Substitutions in a nanobody against a Campylobacter Arm DNA-binding domain

The target is an Arm DNA-binding domain-containing protein from Campylobacter, possibly a single domain of it, and the binder is a 126-residue nanobody. All structures and outcomes here are computed, and none has been tested experimentally.

Target sequence: MASFANDLALKKFTLKNKNREWVKDDGVKFLYVLAYKTQKETTKTFYFKYQESDEKRTTKQIRLGKYPSITLAEARAKALELERLRDRGEDLQLATAK

Starting design: QVQLQESGGGLVQAGGSLTLSCAVSGLTFSLYAMGWFRQAPGKEREFVAAINDGNGRTYYTDSVKGRFTISRDNAKNTVFLQMNSLKPEDTAVYYCAADLLRLSSSKLREERFLYWGQGTQVTVSS

Backbone model:
């Protein structure tokens, strides 16, 4: 899986021979970028991706926002927040009031 | 644990005002966009107002623009909804919600929000 270490690497990242690709952040566990090729450019959207500790080991993802409207530093802060909540045993699935 | 607690609901006459508050605990509040949704009896829950983290930008559904104001106090972990010129159609249960997604429009769907309060009843009499 492709990865990036810093903002410069993320900014320069482009797709080769693919229309979409997951790219892992080297700095924060569970932080990923979905790179997607449009007609004009590659869009980059931050996600927090993790596996449930259930019997299916289901992969879950939470969208954090589009780069660069949300910066790498902001995305890392949000991913660390989610990691802390998950480590405390918080259920990251939506609690929906009806 | 994570809690969102709404307060300030009640019965008010048309043309009156109310301020709703939502106290948040168990989260790093400044990282979250905050929103208000409402649900009238027999209707789907609908977006009312939201305020971003970071840039503090606000969003409103058309029916409340000019009458409602959302604000936040990060030092008190609280989001507010000032409701002026209330109408009977504003009668609903109002819900506070939190999400890490940076908001970019007022077309917000409830499934994006991670945490929800239990709601507070607002009743506007004619």
């Amino acid at each position: 899986m492709a990865s990036f270490a810093n903002d410069l690497a993320l900014k320069k990242f482009t797709l080769k021979n693919k229309n979409r690709e997951w790219v892992k952040d080297d700095g924060v566990k569970f932080l990923y970028v979905l790179a997607y090729k449009t007609q004009k450019e590659t869009t980059k959207t931050f996600y927090f991706k993790y596996q449930e500790s259930d019997e299916k080991r289901t992969t879950k993802q939470i969208r954090l926002g589009k780069y660069p409207s949300i910066t790498l530093a902001e995305a890392r802060a949000k991913a660390l927040e989610l990691e802390r909540l998950r480590d405390r045993g918080e259920d990251l699935q939506l609690a929906t009031a009806k | 644990q994570v809690q969102l607690q709404e307060s300030g609901g009640g019965l008010v006459q048309a043309g009156g005002s109310l301020t709703l508050s939502c106290a948040v605990s168990g989260l790093t509040f400044s990282l979250y966009a905050m929103g208000w949704f409402r649900q009238a009896p027999g209707k789907e829950r609908e977006f009312v107002a939201a305020i971003n983290d970071g840039n503090g930008r606000t969003y409103y559904t058309d029916s409340v623009k000019g009458r409602f104001t959302i604000s936040r106090d990060n030092a008190k972990n609280t989001v507010f909804l000032q409701m002026n010129s209330l109408k009977p159609e504003d009668t609903a249960v109002y819900y506070c919600a939190a999400d890490l997604l940076r908001l970019s429009s007022s077309k917000l769907r409830e499934e994006r929000f991670l945490y929800w309060g239990q709601g507070t009843q607002v009743t506007v009499s004619s």

Residues are numbered sequentially along each chain, without an antibody numbering scheme. The starting design sits against a helical stretch of the target from Glu74 to Arg88. The binder's CDR1 runs along the target's Ala77, Lys78, Glu81, Leu85 and Arg88, while CDR2 reaches Lys78. CDR3 touches the same stretch and the target's strand residues Arg63 and Leu64. Several framework residues meet the target's C-terminal tail. Each variant is made from the running best and compared with it.

1. Leu31Tyr, in CDR1, is predicted to be strongly deleterious. The leucine rests against the target's Ala77 and Glu81, and its backbone hydrogen-bonds to Lys78. With tyrosine, the binder cannot be placed reliably, perhaps because this spot suits a compact nonpolar side chain.

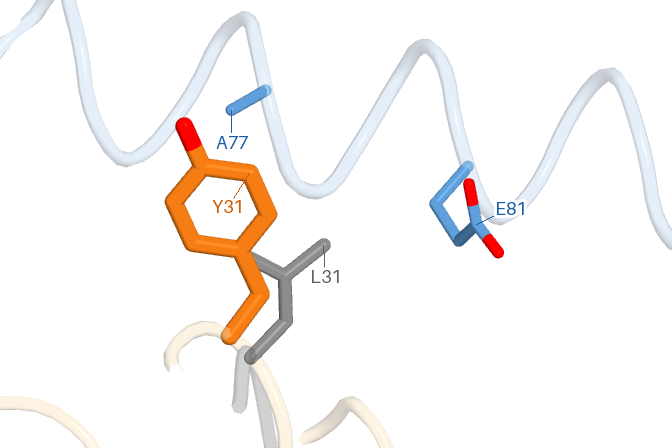
Leu31Tyr beside the target's Ala77 and Glu81, with the old side chain gray, the new one orange and target residues blue. Each close-up shows one of several predicted models, with close polar atoms joined by dashes; the discussion ignores those that don't recur across predictions.

2. Leu100Phe, in CDR3, underperforms badly in silico. Phenylalanine keeps the backbone hydrogen bond to the target's Lys78 and the packing against Lys78 and Leu82, and also reaches Glu81. These contacts do not explain the setback, but they show that touching more of the target need not help.

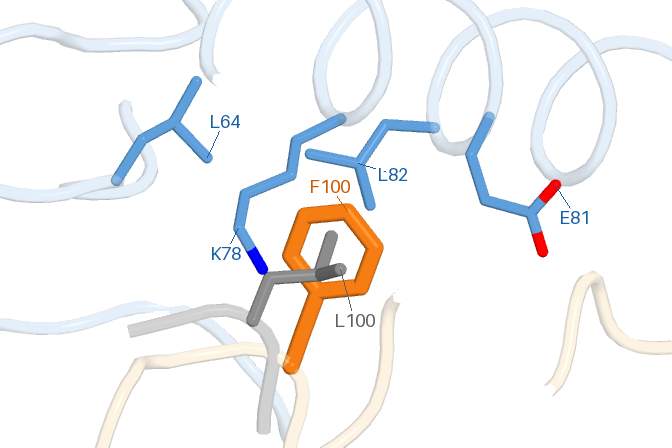
Leu100Phe among the target's Leu64, Lys78, Glu81 and Leu82.

3. Leu27Gln, in CDR1, is computed to be highly unfavorable. The leucine lies against the target's Leu85, whereas the variant has no dependable binding pose. A polar amide is probably a poor partner for that hydrophobic surface.

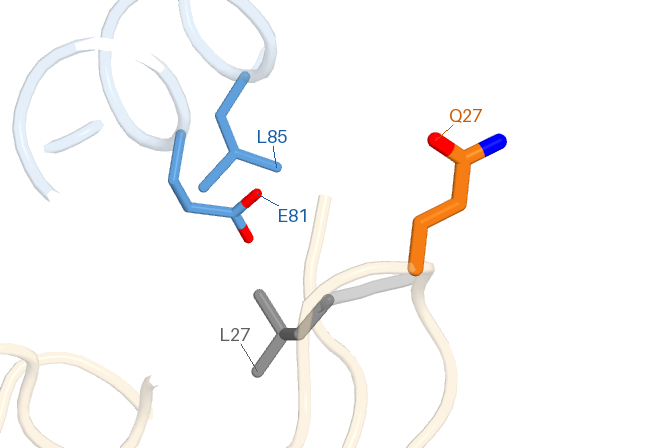
Leu27Gln laid onto the earlier pose, near the target's Glu81 and Leu85.

4. With Arg102Pro, in CDR3, the modelled interface deteriorates. Arginine forms a salt bridge with the target's Glu74, while proline only grazes Leu64 and Lys78. A new backbone hydrogen bond from the binder's Val2 to the target's Glu90 apparently cannot make up for the lost charge pair.

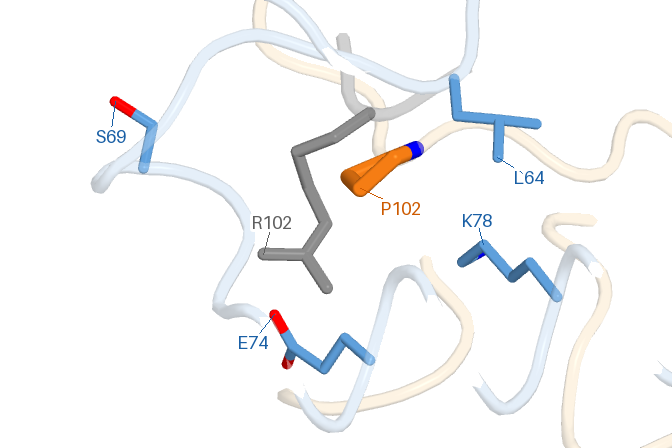
Arg102Pro with the target's Leu64, Ser69, Glu74 and Lys78.

5. Gly26Phe, in CDR1, is predicted to be severely deleterious. Glycine hydrogen-bonds through its backbone to the target's Arg88, and phenylalanine leaves the binder's placement uncertain. A bulky, uncharged ring may be ill suited to this spot beside the arginine.

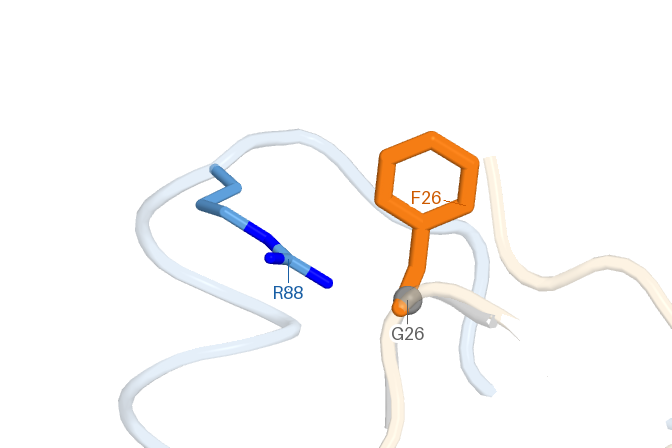
Gly26Phe laid onto the earlier pose, beside the target's Arg88.

6. Asp53Ser, in CDR2, underperforms by a wide margin in silico. Aspartate makes a salt bridge with the target's Lys78. Serine is shorter and neutral, and no convincing complex emerges, which suggests that the charge pair helps anchor the binder.

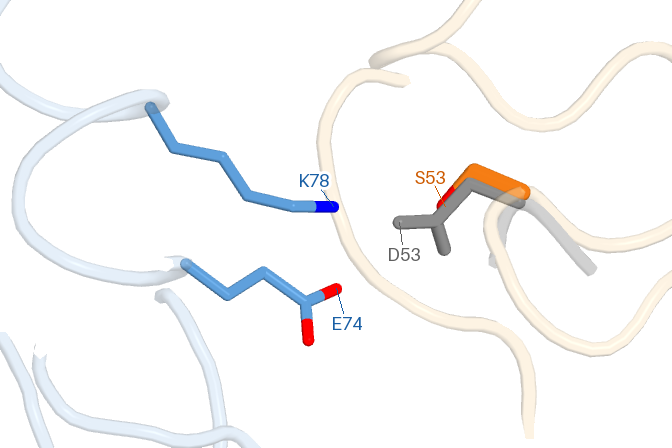
Asp53Ser near the target's Glu74 and Lys78.

7. Leu100Glu is computed to be very unfavorable. Leucine's packing against the target's Lys78 and Leu82 gives way to an unresolved pose. Although the lysine might seem to invite an acid, burying a carboxylate beside Leu82 is likely to be costly.

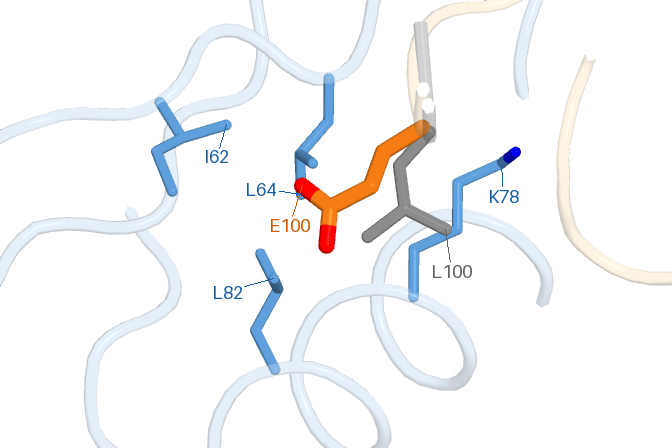
Leu100Glu laid onto the earlier pose, among the target's Ile62, Leu64, Lys78 and Leu82.

8. With Glu111Phe, in CDR3, the modelled interface improves, and this variant becomes the running best. Neither residue touches the target consistently, so direct contacts cannot account for the gain. An effect on the shape of the loop is possible, but remains conjecture.

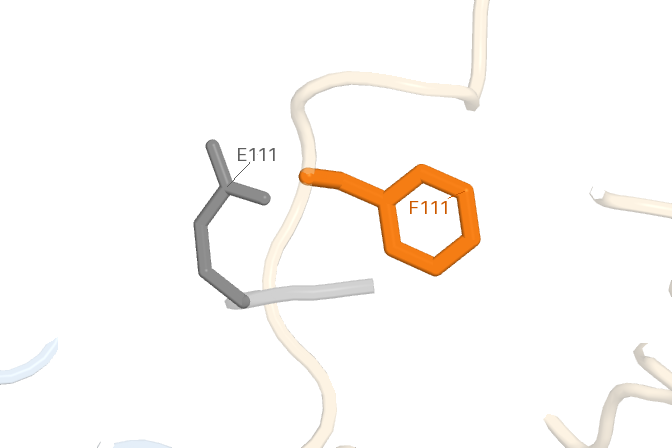
Glu111Phe with the old binder laid onto the new pose and no target residue close enough to draw.

9. Tyr32Arg, in CDR1, is predicted to be strongly deleterious. Tyrosine both packs against and hydrogen-bonds to the target's Glu81. Arginine could in principle pair with that acid, yet no reliable pose is found. It may lack the ring's fit, or be repelled by the target's nearby Lys78.

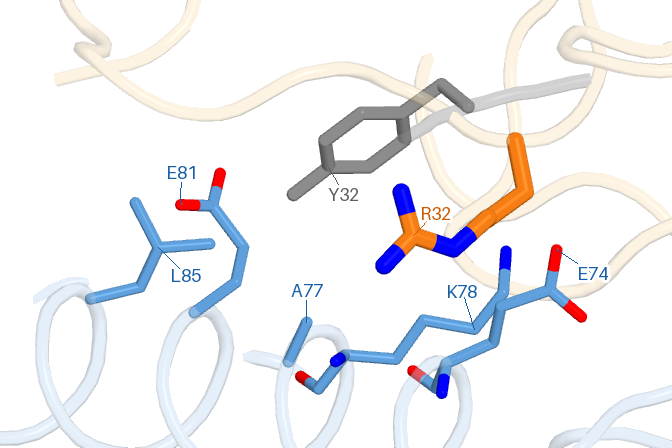
Tyr32Arg laid onto the earlier pose, near the target's Ala77, Lys78, Glu81 and Leu85.

10. Gly26Glu outperforms the running best in silico and is carried forward along with Phe111. Glycine's backbone hydrogen bond to the target's Arg88 is replaced by a salt bridge to the same residue. The position evidently has room for a side chain, and the contrast with phenylalanine points to complementary charge as the advantage.

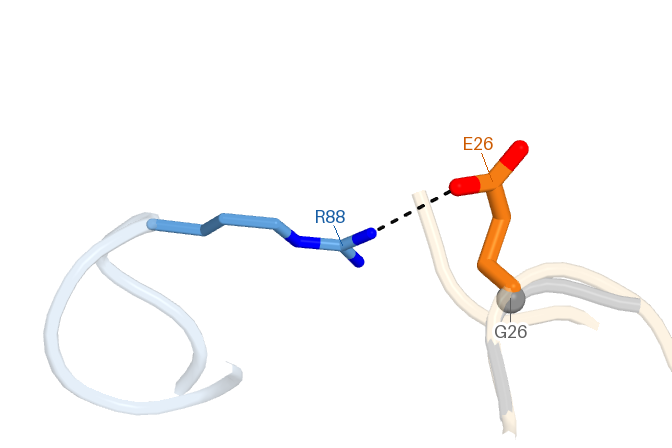
Gly26Glu beside the target's Arg88.

11. With Asp53Phe, the modelled interface deteriorates sharply. The ring lies against the target's Glu74 and Lys78 but cannot form the salt bridge. The binder also loses Leu27's packing on the target's Leu85, Leu101's packing on Arg63, and a backbone hydrogen bond that the running best makes from Arg102 to the target's Leu64.

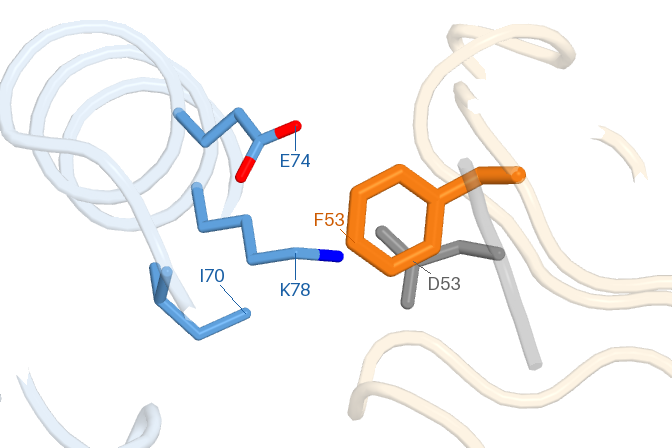
Asp53Phe with the target's Ile70, Glu74 and Lys78.

12. Tyr32Arg, now in the design carrying Glu26 and Phe111, is computed to be highly unfavorable. Without tyrosine's packing and hydrogen bond at the target's Glu81, the pose is again uncertain. The gains made elsewhere do not rescue this substitution.

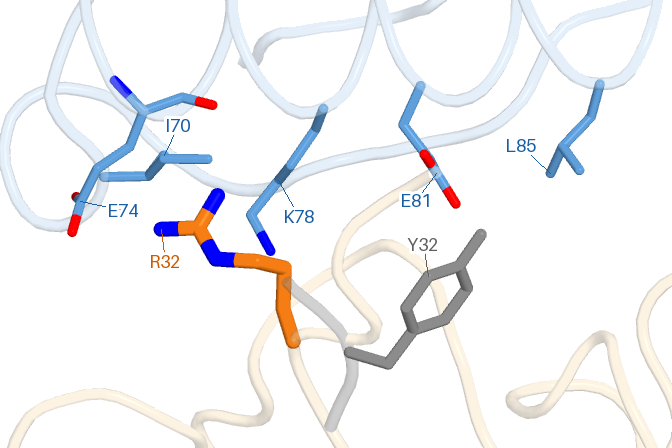
Tyr32Arg laid onto the earlier pose, near the target's Glu74, Lys78, Glu81 and Leu85.

13. Leu31Lys underperforms heavily in silico. Leucine's fit against the target's Ala77 and Glu81 is exchanged for a long, charged side chain, and the binder finds no settled position. Together with the tyrosine result, this suggests a need for modest, nonpolar bulk, even with an acid nearby.

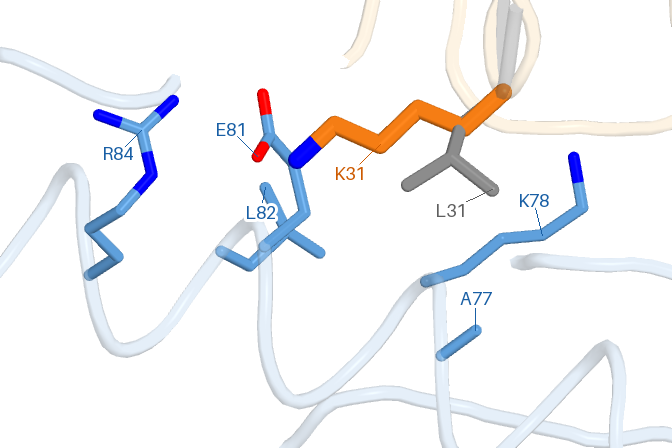
Lys at position 31 (Leu31Lys) laid onto the earlier pose, near the target's Ala77, Lys78, Glu81 and Arg84.

14. Tyr115Asp, in CDR3, is predicted to be neutral, and the running best keeps its tyrosine. The ring packs against the target's Leu85, while aspartate makes no lasting contact. The binder's Arg112 now leans on the target's Leu94, which may offset the loss.

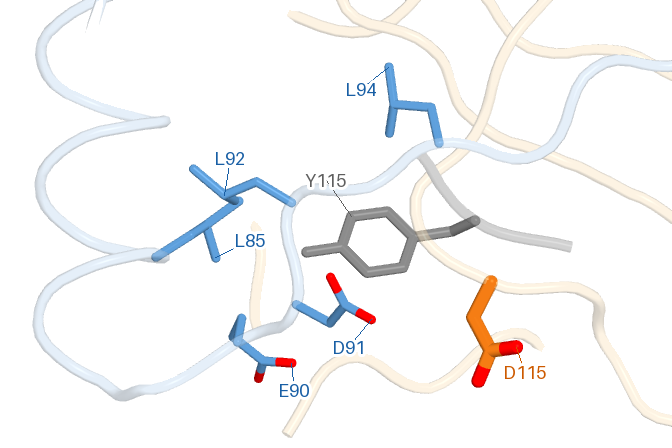
Tyr115Asp near the target's Leu85, Glu90, Leu92 and Leu94.

15. With Leu100Phe, this time alongside Glu26 and Phe111, the modelled interface deteriorates greatly. The ring retains leucine's contacts with the target's Lys78, Glu81 and Leu82 and adds Leu64. However, the binder's Arg102 loses its backbone bond to Leu64 and shifts away from the like-charged Lys78, and its Tyr115 leaves the target's Leu85. The larger side chain may be displacing the rest of CDR3.

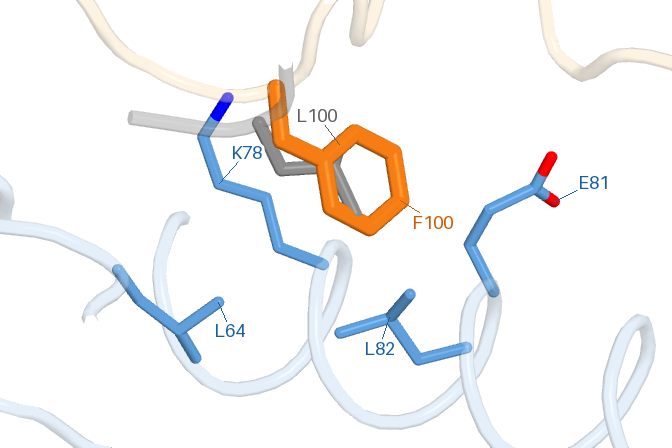
Leu100Phe among the target's Leu64, Lys78, Glu81 and Leu82.

16. Tyr115Val is computed to be very unfavorable. Tyrosine rests on the target's Leu85, whereas valine yields no trustworthy pose. Because aspartate gives up that contact without penalty, lost packing alone cannot be the explanation, and the cause remains unclear.

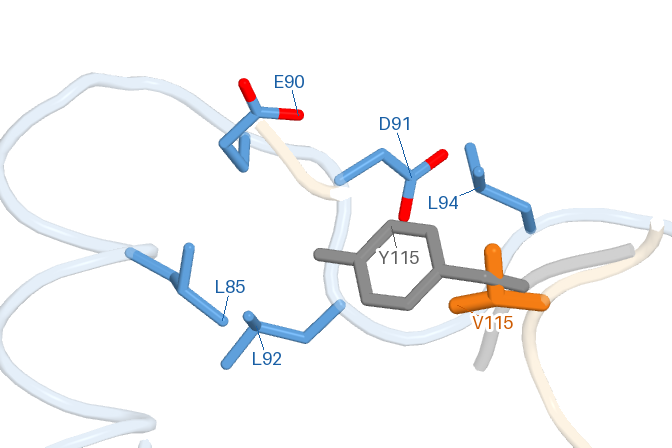
Tyr115Val laid onto the earlier pose, near the target's Leu85, Glu90, Leu92 and Leu94.

17. Asp53Gln is predicted to be severely deleterious. The neutral amide only brushes the target's Lys78, in place of a salt bridge. The binder also loses backbone hydrogen bonds from Leu31 to Lys78 and from Arg102 to Leu64, along with Leu101's packing on Arg63. Small, aromatic and amide replacements all fare poorly here, implicating the missing negative charge.

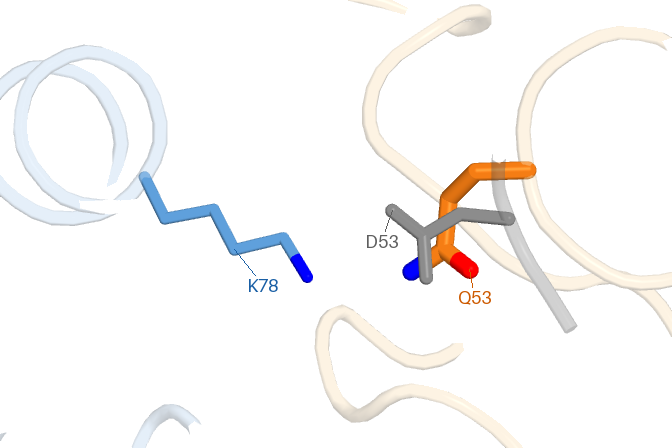
Asp53Gln beside the target's Lys78.

The best design overall carries Gly26Glu/Glu111Phe. It far outperforms the starting design in silico, and its interface is predicted with confidence.

Final design: QVQLQESGGGLVQAGGSLTLSCAVSELTFSLYAMGWFRQAPGKEREFVAAINDGNGRTYYTDSVKGRFTISRDNAKNTVFLQMNSLKPEDTAVYYCAADLLRLSSSKLREFRFLYWGQGTQVTVSS

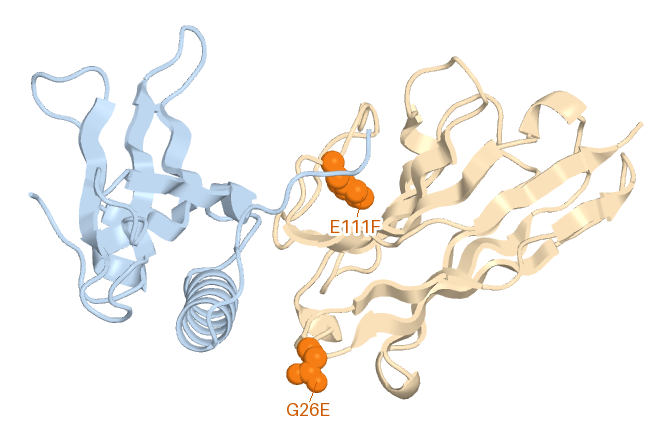
The whole final complex, with the target pale blue, the binder pale orange and the Gly26Glu/Glu111Phe side chains as orange spheres.

Against this target, the predictions favor a binder that matches the charges along the helical stretch: acids at binder positions 26 and 53 for the target's Arg88 and Lys78, and arginine at 102 for Glu74. Between these pairs, they favor leucine at binder positions 27, 31 and 100, covering the target's Leu85, Ala77 and Leu82 respectively, and tyrosine at 32 against Glu81. The binder's Thr28 also hydrogen-bonds to Glu81 and its Leu101 packs on the target's strand, though neither is varied here. Phenylalanine is preferred to glutamate at binder position 111, for reasons the contacts leave open, and position 115 accepts tyrosine or aspartate but not valine.

The predictions argue against removing the charge at binder position 53, placing proline at 102, or putting the tested aromatic rings at 26, 31 or 100. They also disfavor glutamine at 27, lysine at 31, arginine at 32 and glutamate at 100. In these models, an opposite charge nearby is not reason enough to replace a side chain that already packs well.